Q: The target is the PH domain of Opy1 from Schizosaccharomyces pombe: RVLKSGWLIKKGHATSTKKQLWAVLRRDQLSFYKDEKEYKTKFIFPTQDISAVAYYKEKSPKTFFLYLNEKIIRLIATSNEDAEEWVHVLRSTTG

The starting nanobody, numbered sequentially like the target, is: DVQLVESGGGLVQAGGSLRLSCAASGFTFRKYYMYWGRQAPGKGREWVSGIQTSGSETAYASSVKGRFTISRDNAKNTLYLQMNNLKPEDTALYYCVKANITDDDDDDDEDGEDYWGQGTQVTVSS

Here is the predicted structure of the unmutated complex.
Amino acid sequence: RVLKSGWLIKKGHATSTKKQLWAVLRRDQLSFYKDEKEYKTKFIFPTQDISAVAYYKEKSPKTFFLYLNEKIIRLIATSNEDAEEWVHVLRSTTG
Amino acid sequence: DVQLVESGGGLVQAGGSLRLSCAASGFTFRKYYMYWGRQAPGKGREWVSGIQTSGSETAYASSVKGRFTISRDNAKNTLYLQMNNLKPEDTALYYCVKANITDDDDDDDEDGEDYWGQGTQVTVSS
């Protein structure tokens, strides 16, 4: 049911302090919550809308990108290893 | 006003090459991630290739990896896509896209849409 969950920083908040969101990947959606309790949803992206996952590990090994149909978003994992796991599972799920 | 003007499209035989250019204005080009998207007739838009602000890191869709090369010239405010070994499947309207993503640690990326140019047509005949 849950393929992977964990803390990610999603850049795109208007005034920047880097704040972590609790991300939960299921087969049909990637959801972001305020915290692990999952009471308040911040963002939901259907996995069918994720057209590619880009990972520029040479210079930003914690950072990966989701290419939605008409925009790109940047996500920052807690470690290099966590980023690699996120990229792997996202690519396996989206395609 | 942001403007992205793509050029270099055309009709080419399978196995051929084209080089697309995108002239950018109305923003500080060197600060922004850029990418190419495409849309084949009757299909949705597809990401093709992206490039980091300095040009030092690139990424490619699996369908074009090894055949396409993205680059940028920040002095000329120009994004490029070198397309080699073209296939009929590559036929599409190709768009230059400005992402709302910079490398500045203090900037937030915008959650809104990226800015898409008007596109340049690439047609690959068999």
């Amino acid at each position: 049911r849950v393929l992977k969950s964990g803390w990610l920083i999603k850049k795109g908040h208007a005034t920047s302090t880097k704040k972590q969101l609790w991300a939960v990947l299921r087969r049909d959606q990637l959801s972001f919550y305020k915290d692990e309790k999952e009471y308040k949803t911040k963002f939901i992206f259907p996995t069918q809308d994720i057209s590619a996952v880009a990972y520029y590990k040479e210079k930003s090994p914690k950072t990966f990108f989701l290419y939605l149909n008409e925009k790109i978003i940047r996500l920052i994992a807690t470690s290099n290893e966590d980023a690699e796991e996120w990229v792997h599972v996202l690519r396996s799920t989206t395609g | 006003d942001v403007q992205l003007v793509e050029s270099g499209g055309g009709l080419v035989q399978a196995g051929g090459s084209l080089r697309l250019s995108c002239a950018a204005s109305g923003f500080t080009f060197r600060k922004y991630y850029m990418y190419w998207g495409r849309q084949a007739p009757g299909k949705g838009r597809e990401w093709v290739s992206g490039i980091q602000t300095s040009g030092s890191e690139t990424a490619y869709a699996s369908s074009v990896k090894g055949r396409f090369t993205i680059s940028r010239d920040n002095a000329k405010n120009t994004l490029y896509l070198q397309m080699n070994n073209l296939k009929p499947e590559d036929t599409a309207l190709y768009y230059c896209v400005k992402a709302n993503i910079t490398d500045d640690d203090d900037d937030d990326d915008e959650d809104g849409e990226d800015y898409w140019g008007q596109g340049t047509q690439v047609t690959v005949s068999s």

A: Every structure and binding outcome here is a computed prediction, not a measurement.

Q: What does T102D+E113D do to the binder in the first round?

A: Both positions are in CDR3, where Thr102 hydrogen-bonds through its backbone to target Arg74 and Glu113 grazes target Glu70 and Lys71. Predicted binding is reduced, so the starting sequence remains the working design. The variant has no reliable pose, leaving the cause unclear.

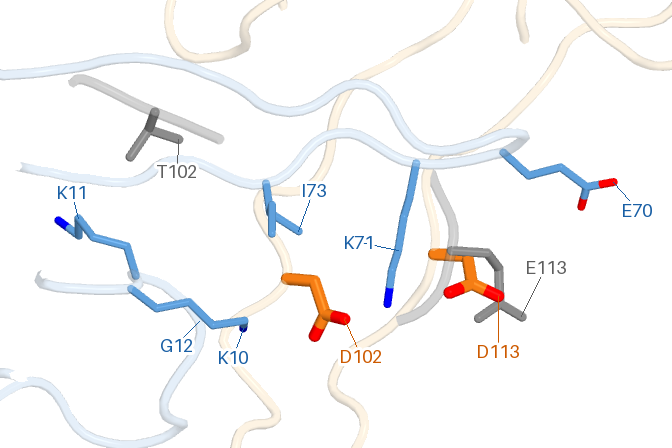
T102D+E113D is overlaid on the earlier pose near target Lys11, Glu70 and Lys71, with old side chains gray, new ones orange and target residues blue. Each close-up shows one of several predicted models, with close polar atoms joined by dashes; a bond that most other predictions lack is treated as absent in the text.

Q: What about A59L?

A: Ala59, in the binder's CDR2, rests against target Tyr56. The predicted effect is positive, and A59L enters the working design. Leucine contacts target Ala54 and Tyr67, probably covering this hydrophobic strand surface better than a methyl group can. Other contacts shift too: binder Gln52 gains packing with target Tyr56, and binder Asp105 a salt bridge to target Arg74.

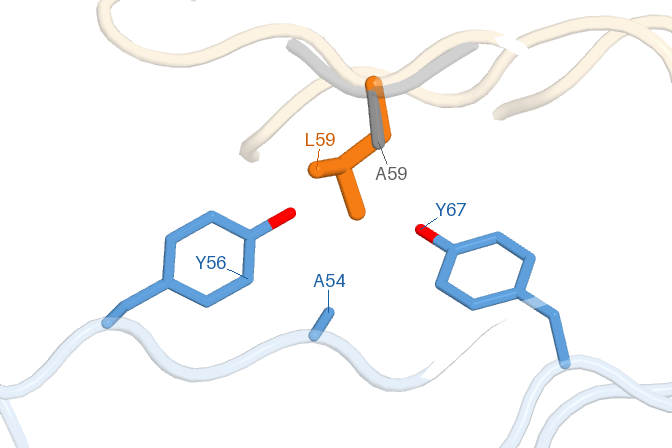
A59L is shown with target Ala54, Tyr56 and Tyr67, the old binder overlaid on the new pose.

Q: How does D109G+G112V fare?

A: In CDR3, Asp109 forms a salt bridge with target Arg74 and a backbone hydrogen bond with target His13, while Gly112 brushes target Lys71. Predicted binding is greatly reduced, and the pair is dropped. No dependable pose emerges. Losing the charge pair or restricting the loop with valine could each be responsible.

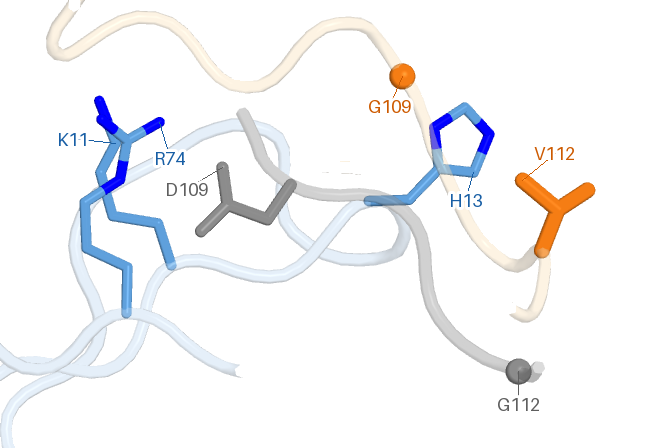
D109G+G112V is overlaid on the earlier pose beside target Lys11, His13 and Arg74.

Q: And the charge reversal E57K?

A: Glu57 of CDR2 lies against target Tyr56. This mutation is expected to hurt badly, so glutamate stays. The variant cannot be placed with confidence, but repulsion from the target's nearby Lys57 and Lys59 is a plausible cause.

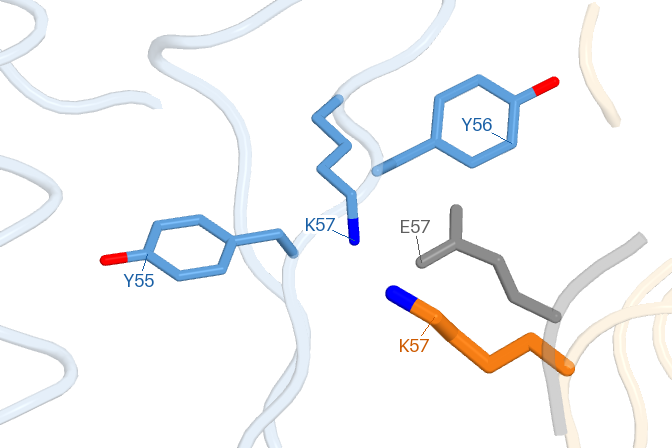
E57K appears with target Tyr55, Tyr56 and Lys57.

Q: What happens with Y33F?

A: Tyr33, in CDR1, sits among target Tyr56, Phe65 and Ile72. Predicted binding is essentially unchanged, and the working design keeps tyrosine. Phenylalanine touches the same residues, suggesting that the ring does the work and the hydroxyl is dispensable.

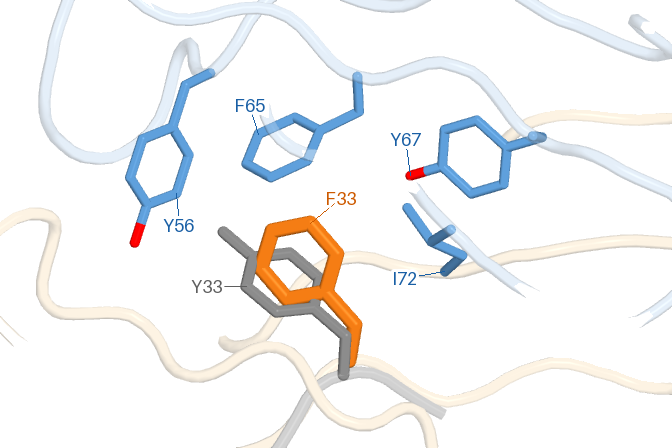
Y33F is shown among target Tyr56, Phe65, Tyr67 and Ile72.

Q: What comes of D109P+D114R?

A: Binder Asp109 engages target His13 and Arg74. Asp114, also in CDR3, lies against target Lys71 and hydrogen-bonds to the target backbone at Glu70 and Ile72. The predicted effect is strongly negative, and neither mutation is kept. There is no trustworthy pose to inspect. Proline cannot form the salt bridge, and arginine may repel target Lys71, but their effects are not separated.

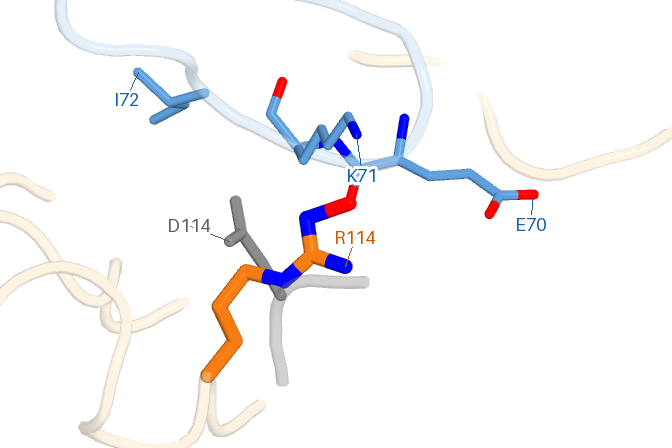
D114R is drawn beside target Glu70, Lys71 and Ile72.

Q: What does S56T do?

A: Ser56 in CDR2 has no lasting target contact in the working design. The predicted effect is about neutral, so serine stays. Threonine makes no steady contact either, which probably explains why its extra methyl matters little.

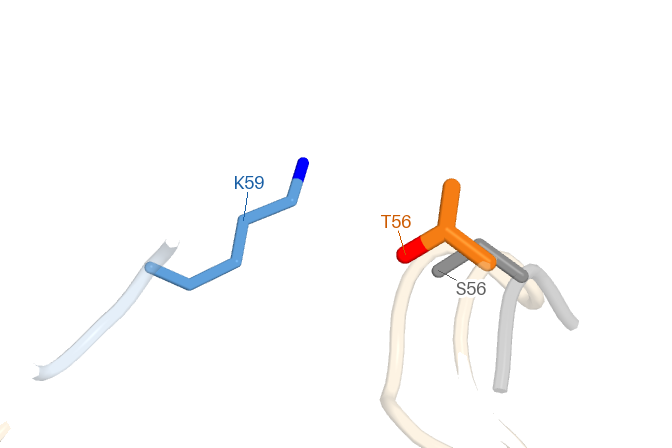
S56T appears with target Lys59.

Q: How about I101L+D114G?

A: Ile101 in CDR3 nestles against target Phe65, Ile72, Ile73 and Arg74, while binder Asp114 runs along target Glu70 to Ile72. Predicted binding is sharply reduced, and the pair is discarded. No convincing complex results. Leucine's different branching may fit poorly, or glycine may loosen the base of the loop.

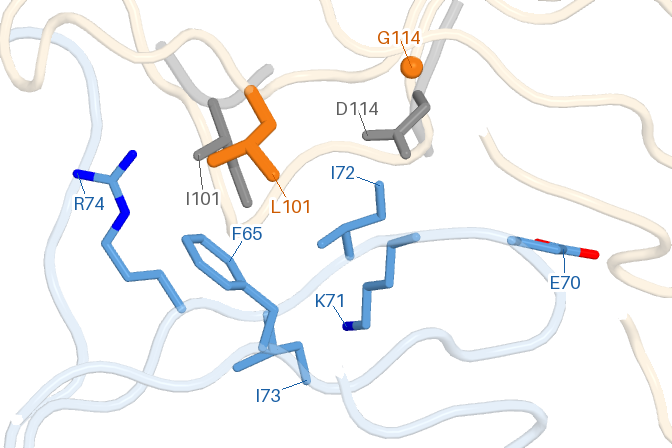
I101L+D114G is shown with target Phe65 and Glu70 through Arg74.

Q: What is the prediction for Q52D?

A: Gln52 of CDR2 leans on target Tyr56. The mutation is expected to hurt considerably and is not adopted. With no reliable pose, the reason is tentative: aspartate is shorter, and its charge may be costly to shield from water beside an aromatic ring.

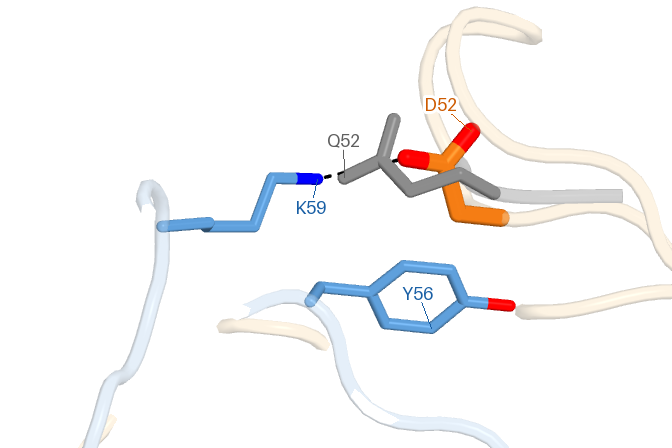
Q52D is drawn near target Tyr56 and Lys59.

Q: What about the round with E57D+L59A+D105P+D107E?

A: In CDR2, Glu57 touches target Tyr56, and Leu59 target Ala54 and Tyr67. In CDR3, Asp105 pairs with target Arg74 and hydrogen-bonds to target Lys11, Ser60 and Thr63, while Asp107 skims target Lys11 and Arg74. The predicted effect is very negative, so the working design stands. The variant's placement is uncertain. Undoing the helpful leucine probably contributes, though no single mutation can be blamed.

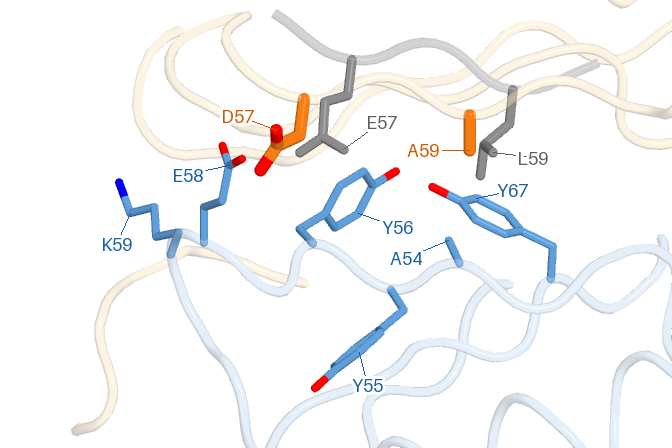
E57D+L59A appears with target residues including Ala54, Tyr56, Lys59 and Tyr67.

Q: How does Q52V+L59M compare?

A: Binder Gln52 contacts target Tyr56, and binder Leu59 covers target Ala54 and Tyr67. Predicted binding is reduced, and both residues stay as they were. The replacements retain those contacts, and methionine also reaches target Ala52, so touching more residues is not enough. Framework Trp116 loses its hydrogen bond to the backbone of target Glu70, but the contacts do not clearly explain the decline.

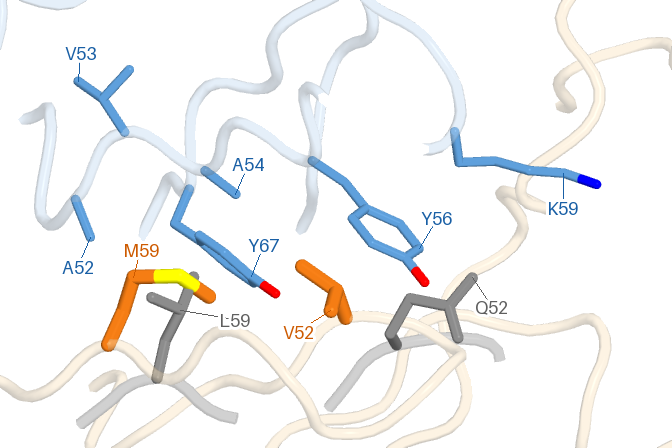
Q52V+L59M is shown with target residues including Ala52, Ala54, Tyr56 and Tyr67.

Q: And Y33F+I101V?

A: Binder Tyr33 and Ile101 share target Phe65 and Ile72; the tyrosine also meets target Tyr56, and the isoleucine target Ile73 and Arg74. Predicted binding is roughly unchanged, and the pair is not carried forward. Phenylalanine keeps the ring's contacts, while valine holds only target Phe65 and Ile72. These may be the partners that matter most for binder position 101.

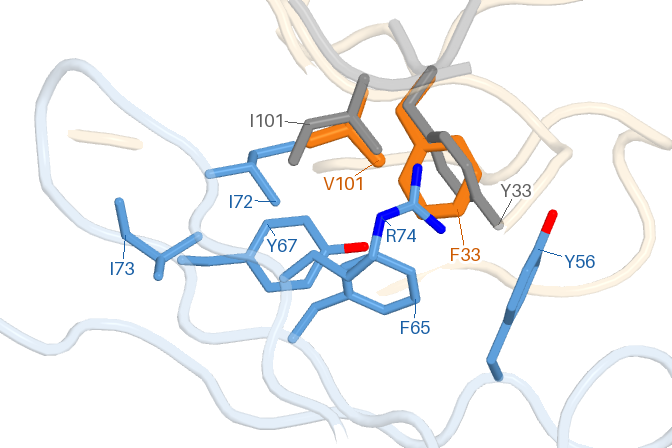
Y33F+I101V is drawn with target residues including Tyr56, Phe65, Ile72 and Arg74.

Q: What does D114S do alone?

A: Binder Asp114 contacts target Lys71 and the backbone of target Glu70 and Ile72. The predicted effect is close to neutral, and aspartate remains. Serine preserves just the backbone-to-backbone hydrogen bond with target Glu70. The negative charge therefore seems unnecessary, and its loss alone is unlikely to explain the earlier pairs involving this position.

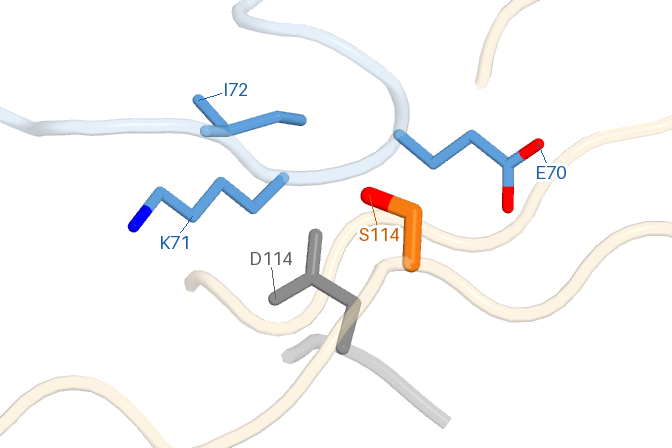
D114S appears beside target Glu70, Lys71 and Ile72.

Q: What follows from G112L+D114E?

A: Binder Gly112 has only glancing contact with target Lys71, and binder Asp114 follows target Glu70 to Ile72. Together the mutations are expected to hurt severely, and they are set aside. No credible pose is found, although the charge is conserved. Both pairs that replace Gly112 fare badly, hinting that the loop needs glycine's flexibility, but the longer glutamate could also interfere.

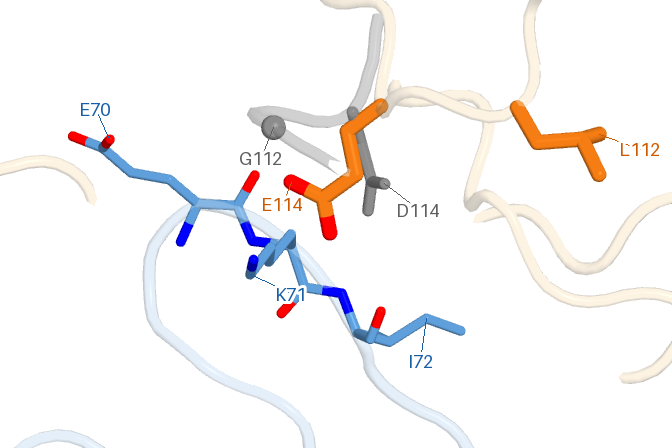
G112L+D114E is overlaid on the earlier pose near target Glu70, Lys71 and Ile72.

Q: How does Y35G+L59Y turn out?

A: Tyr35 in CDR1 presses against target Tyr67 and Ile72 and hydrogen-bonds to the backbone of target Glu70 and Lys71. Binder Leu59 meets target Ala54 and Tyr67. Predicted binding is heavily reduced, leaving the working design as it is. The binding geometry is unresolved. Glycine may leave a cavity, and tyrosine may be too bulky for leucine's place.

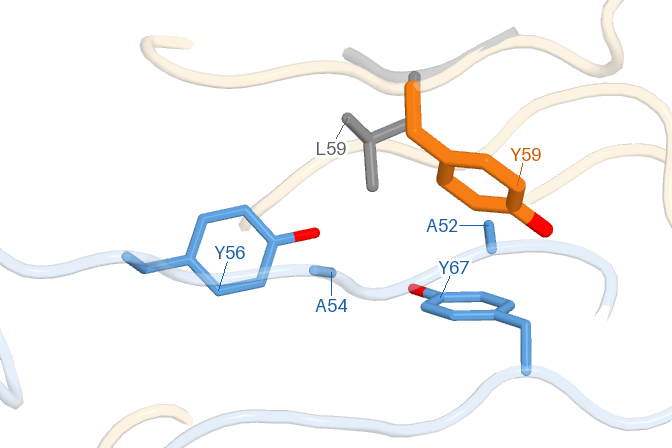
L59Y is shown with target Ala52, Ala54, Tyr56 and Tyr67.

Q: What is the effect of I101W+D104Q?

A: In CDR3, Ile101 lies against target Phe65, Ile72, Ile73 and Arg74, and the backbone of Asp104 hydrogen-bonds to target Arg74. The predicted effect is strongly negative, so neither mutation is taken up. The variant has no dependable placement. Tryptophan may overfill the space that isoleucine occupies, and removing an acid may weaken attraction to this basic part of the target.

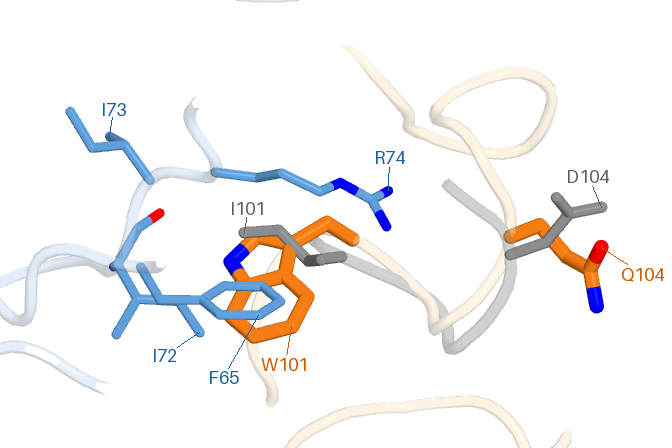
I101W+D104Q is overlaid on the earlier pose beside target Phe65, Ile72, Ile73 and Arg74.

Q: What about Y33F+S54G+D106P+D107E?

A: Binder Tyr33 contacts target Tyr56, Phe65 and Ile72, while Ser54 in CDR2 has no steady partner. In CDR3, the Asp106 backbone hydrogen-bonds to target Lys11, and Asp107 lightly touches target Lys11 and Arg74. Predicted binding is improved, and all four mutations join the working design.

Binder Phe33 keeps the ring's contacts, Gly54 still has no partner, Pro106 rests on target Arg74, and Glu107 grazes target Lys11 and Lys18. Framework Trp47 gains packing and a backbone hydrogen bond with target Asn69. Proline may steady the loop while adding contact, but its contribution is not isolated. Since Y33F alone is about neutral, the gain probably involves the other mutations.

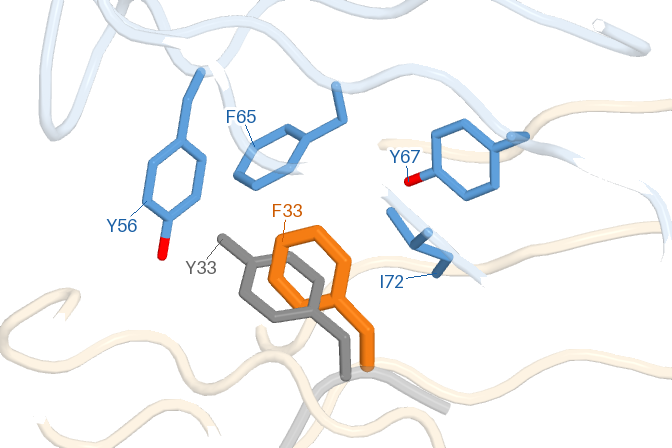
Y33F is drawn with target Tyr56, Phe65, Tyr67 and Ile72.

Q: How does R30S+D105P fare?

A: Neither Arg30 in CDR1 nor Asp105 in CDR3 has a steady target contact in the current working design. The pair is expected to help, and both mutations are kept. The new residues make no lasting contact either, so direct interactions do not explain the gain. Proline may preorganize the loop, or removing arginine may ease repulsion from the basic target. D105P also appears in an earlier, unfavorable combination, a reminder that a group's outcome says little about each member.

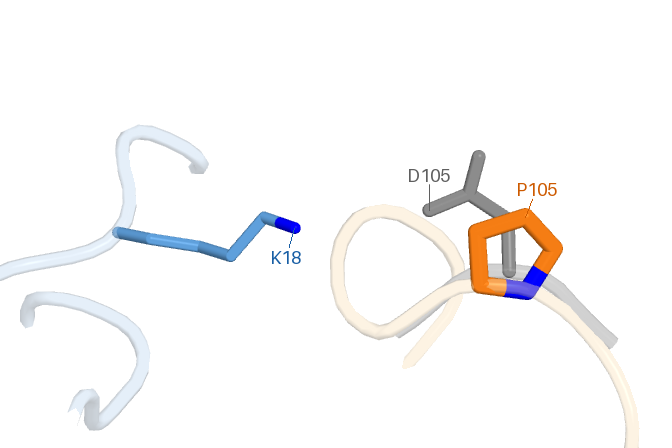
D105P is shown near target Lys18.

Q: Which design is best overall?

A: It carries R30S+Y33F+S54G+A59L+D105P+D106P+D107E, and its sequence is: DVQLVESGGGLVQAGGSLRLSCAASGFTFSKYFMYWGRQAPGKGREWVSGIQTGGSETLYASSVKGRFTISRDNAKNTLYLQMNNLKPEDTALYYCVKANITDDPPEDDEDGEDYWGQGTQVTVSS

Its predicted binding is greatly improved over the start, and its interface is modelled with confidence.

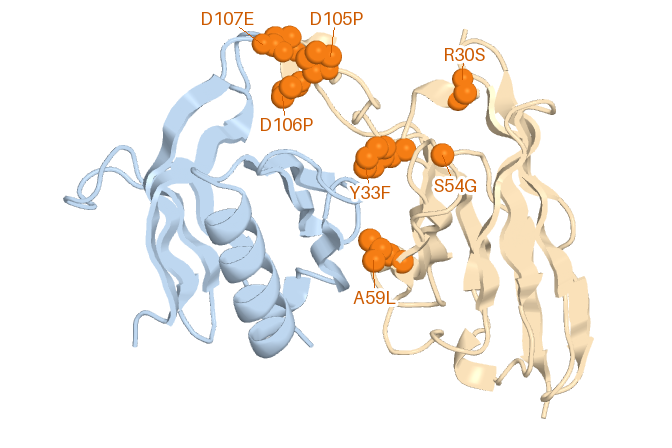
The final complex is shown with the target pale blue, the binder pale orange and side chains that differ from the start as orange spheres.

Q: What does this target want from a binder?

A: The predictions favor well-fitted hydrophobic cover for target Ala54, Tyr56, Phe65, Tyr67 and Ile72. On the binder, that means phenylalanine or tyrosine at 33, leucine at 59 and isoleucine or valine at 101, alongside Tyr35 and Gln52. Framework Arg45, Trp47 and Trp116 also line the interface, though no mutation tests them.

Around that core, they favor acidic binder residues facing the target's basic ones: Glu57 beside target Lys57, Asp109 paired with target Arg74, and Asp111 with target Lys11. Not every acid seems necessary, since the best design has prolines at binder positions 105 and 106, and serine is tolerated at 114.

The predictions argue against lysine at binder position 57 and aspartate at 52. Less certainly, because these mutations come in combinations, they discourage large aromatics at 59 or 101, long side chains or glycine at 114, and replacing binder Tyr35, Asp109 or Gly112.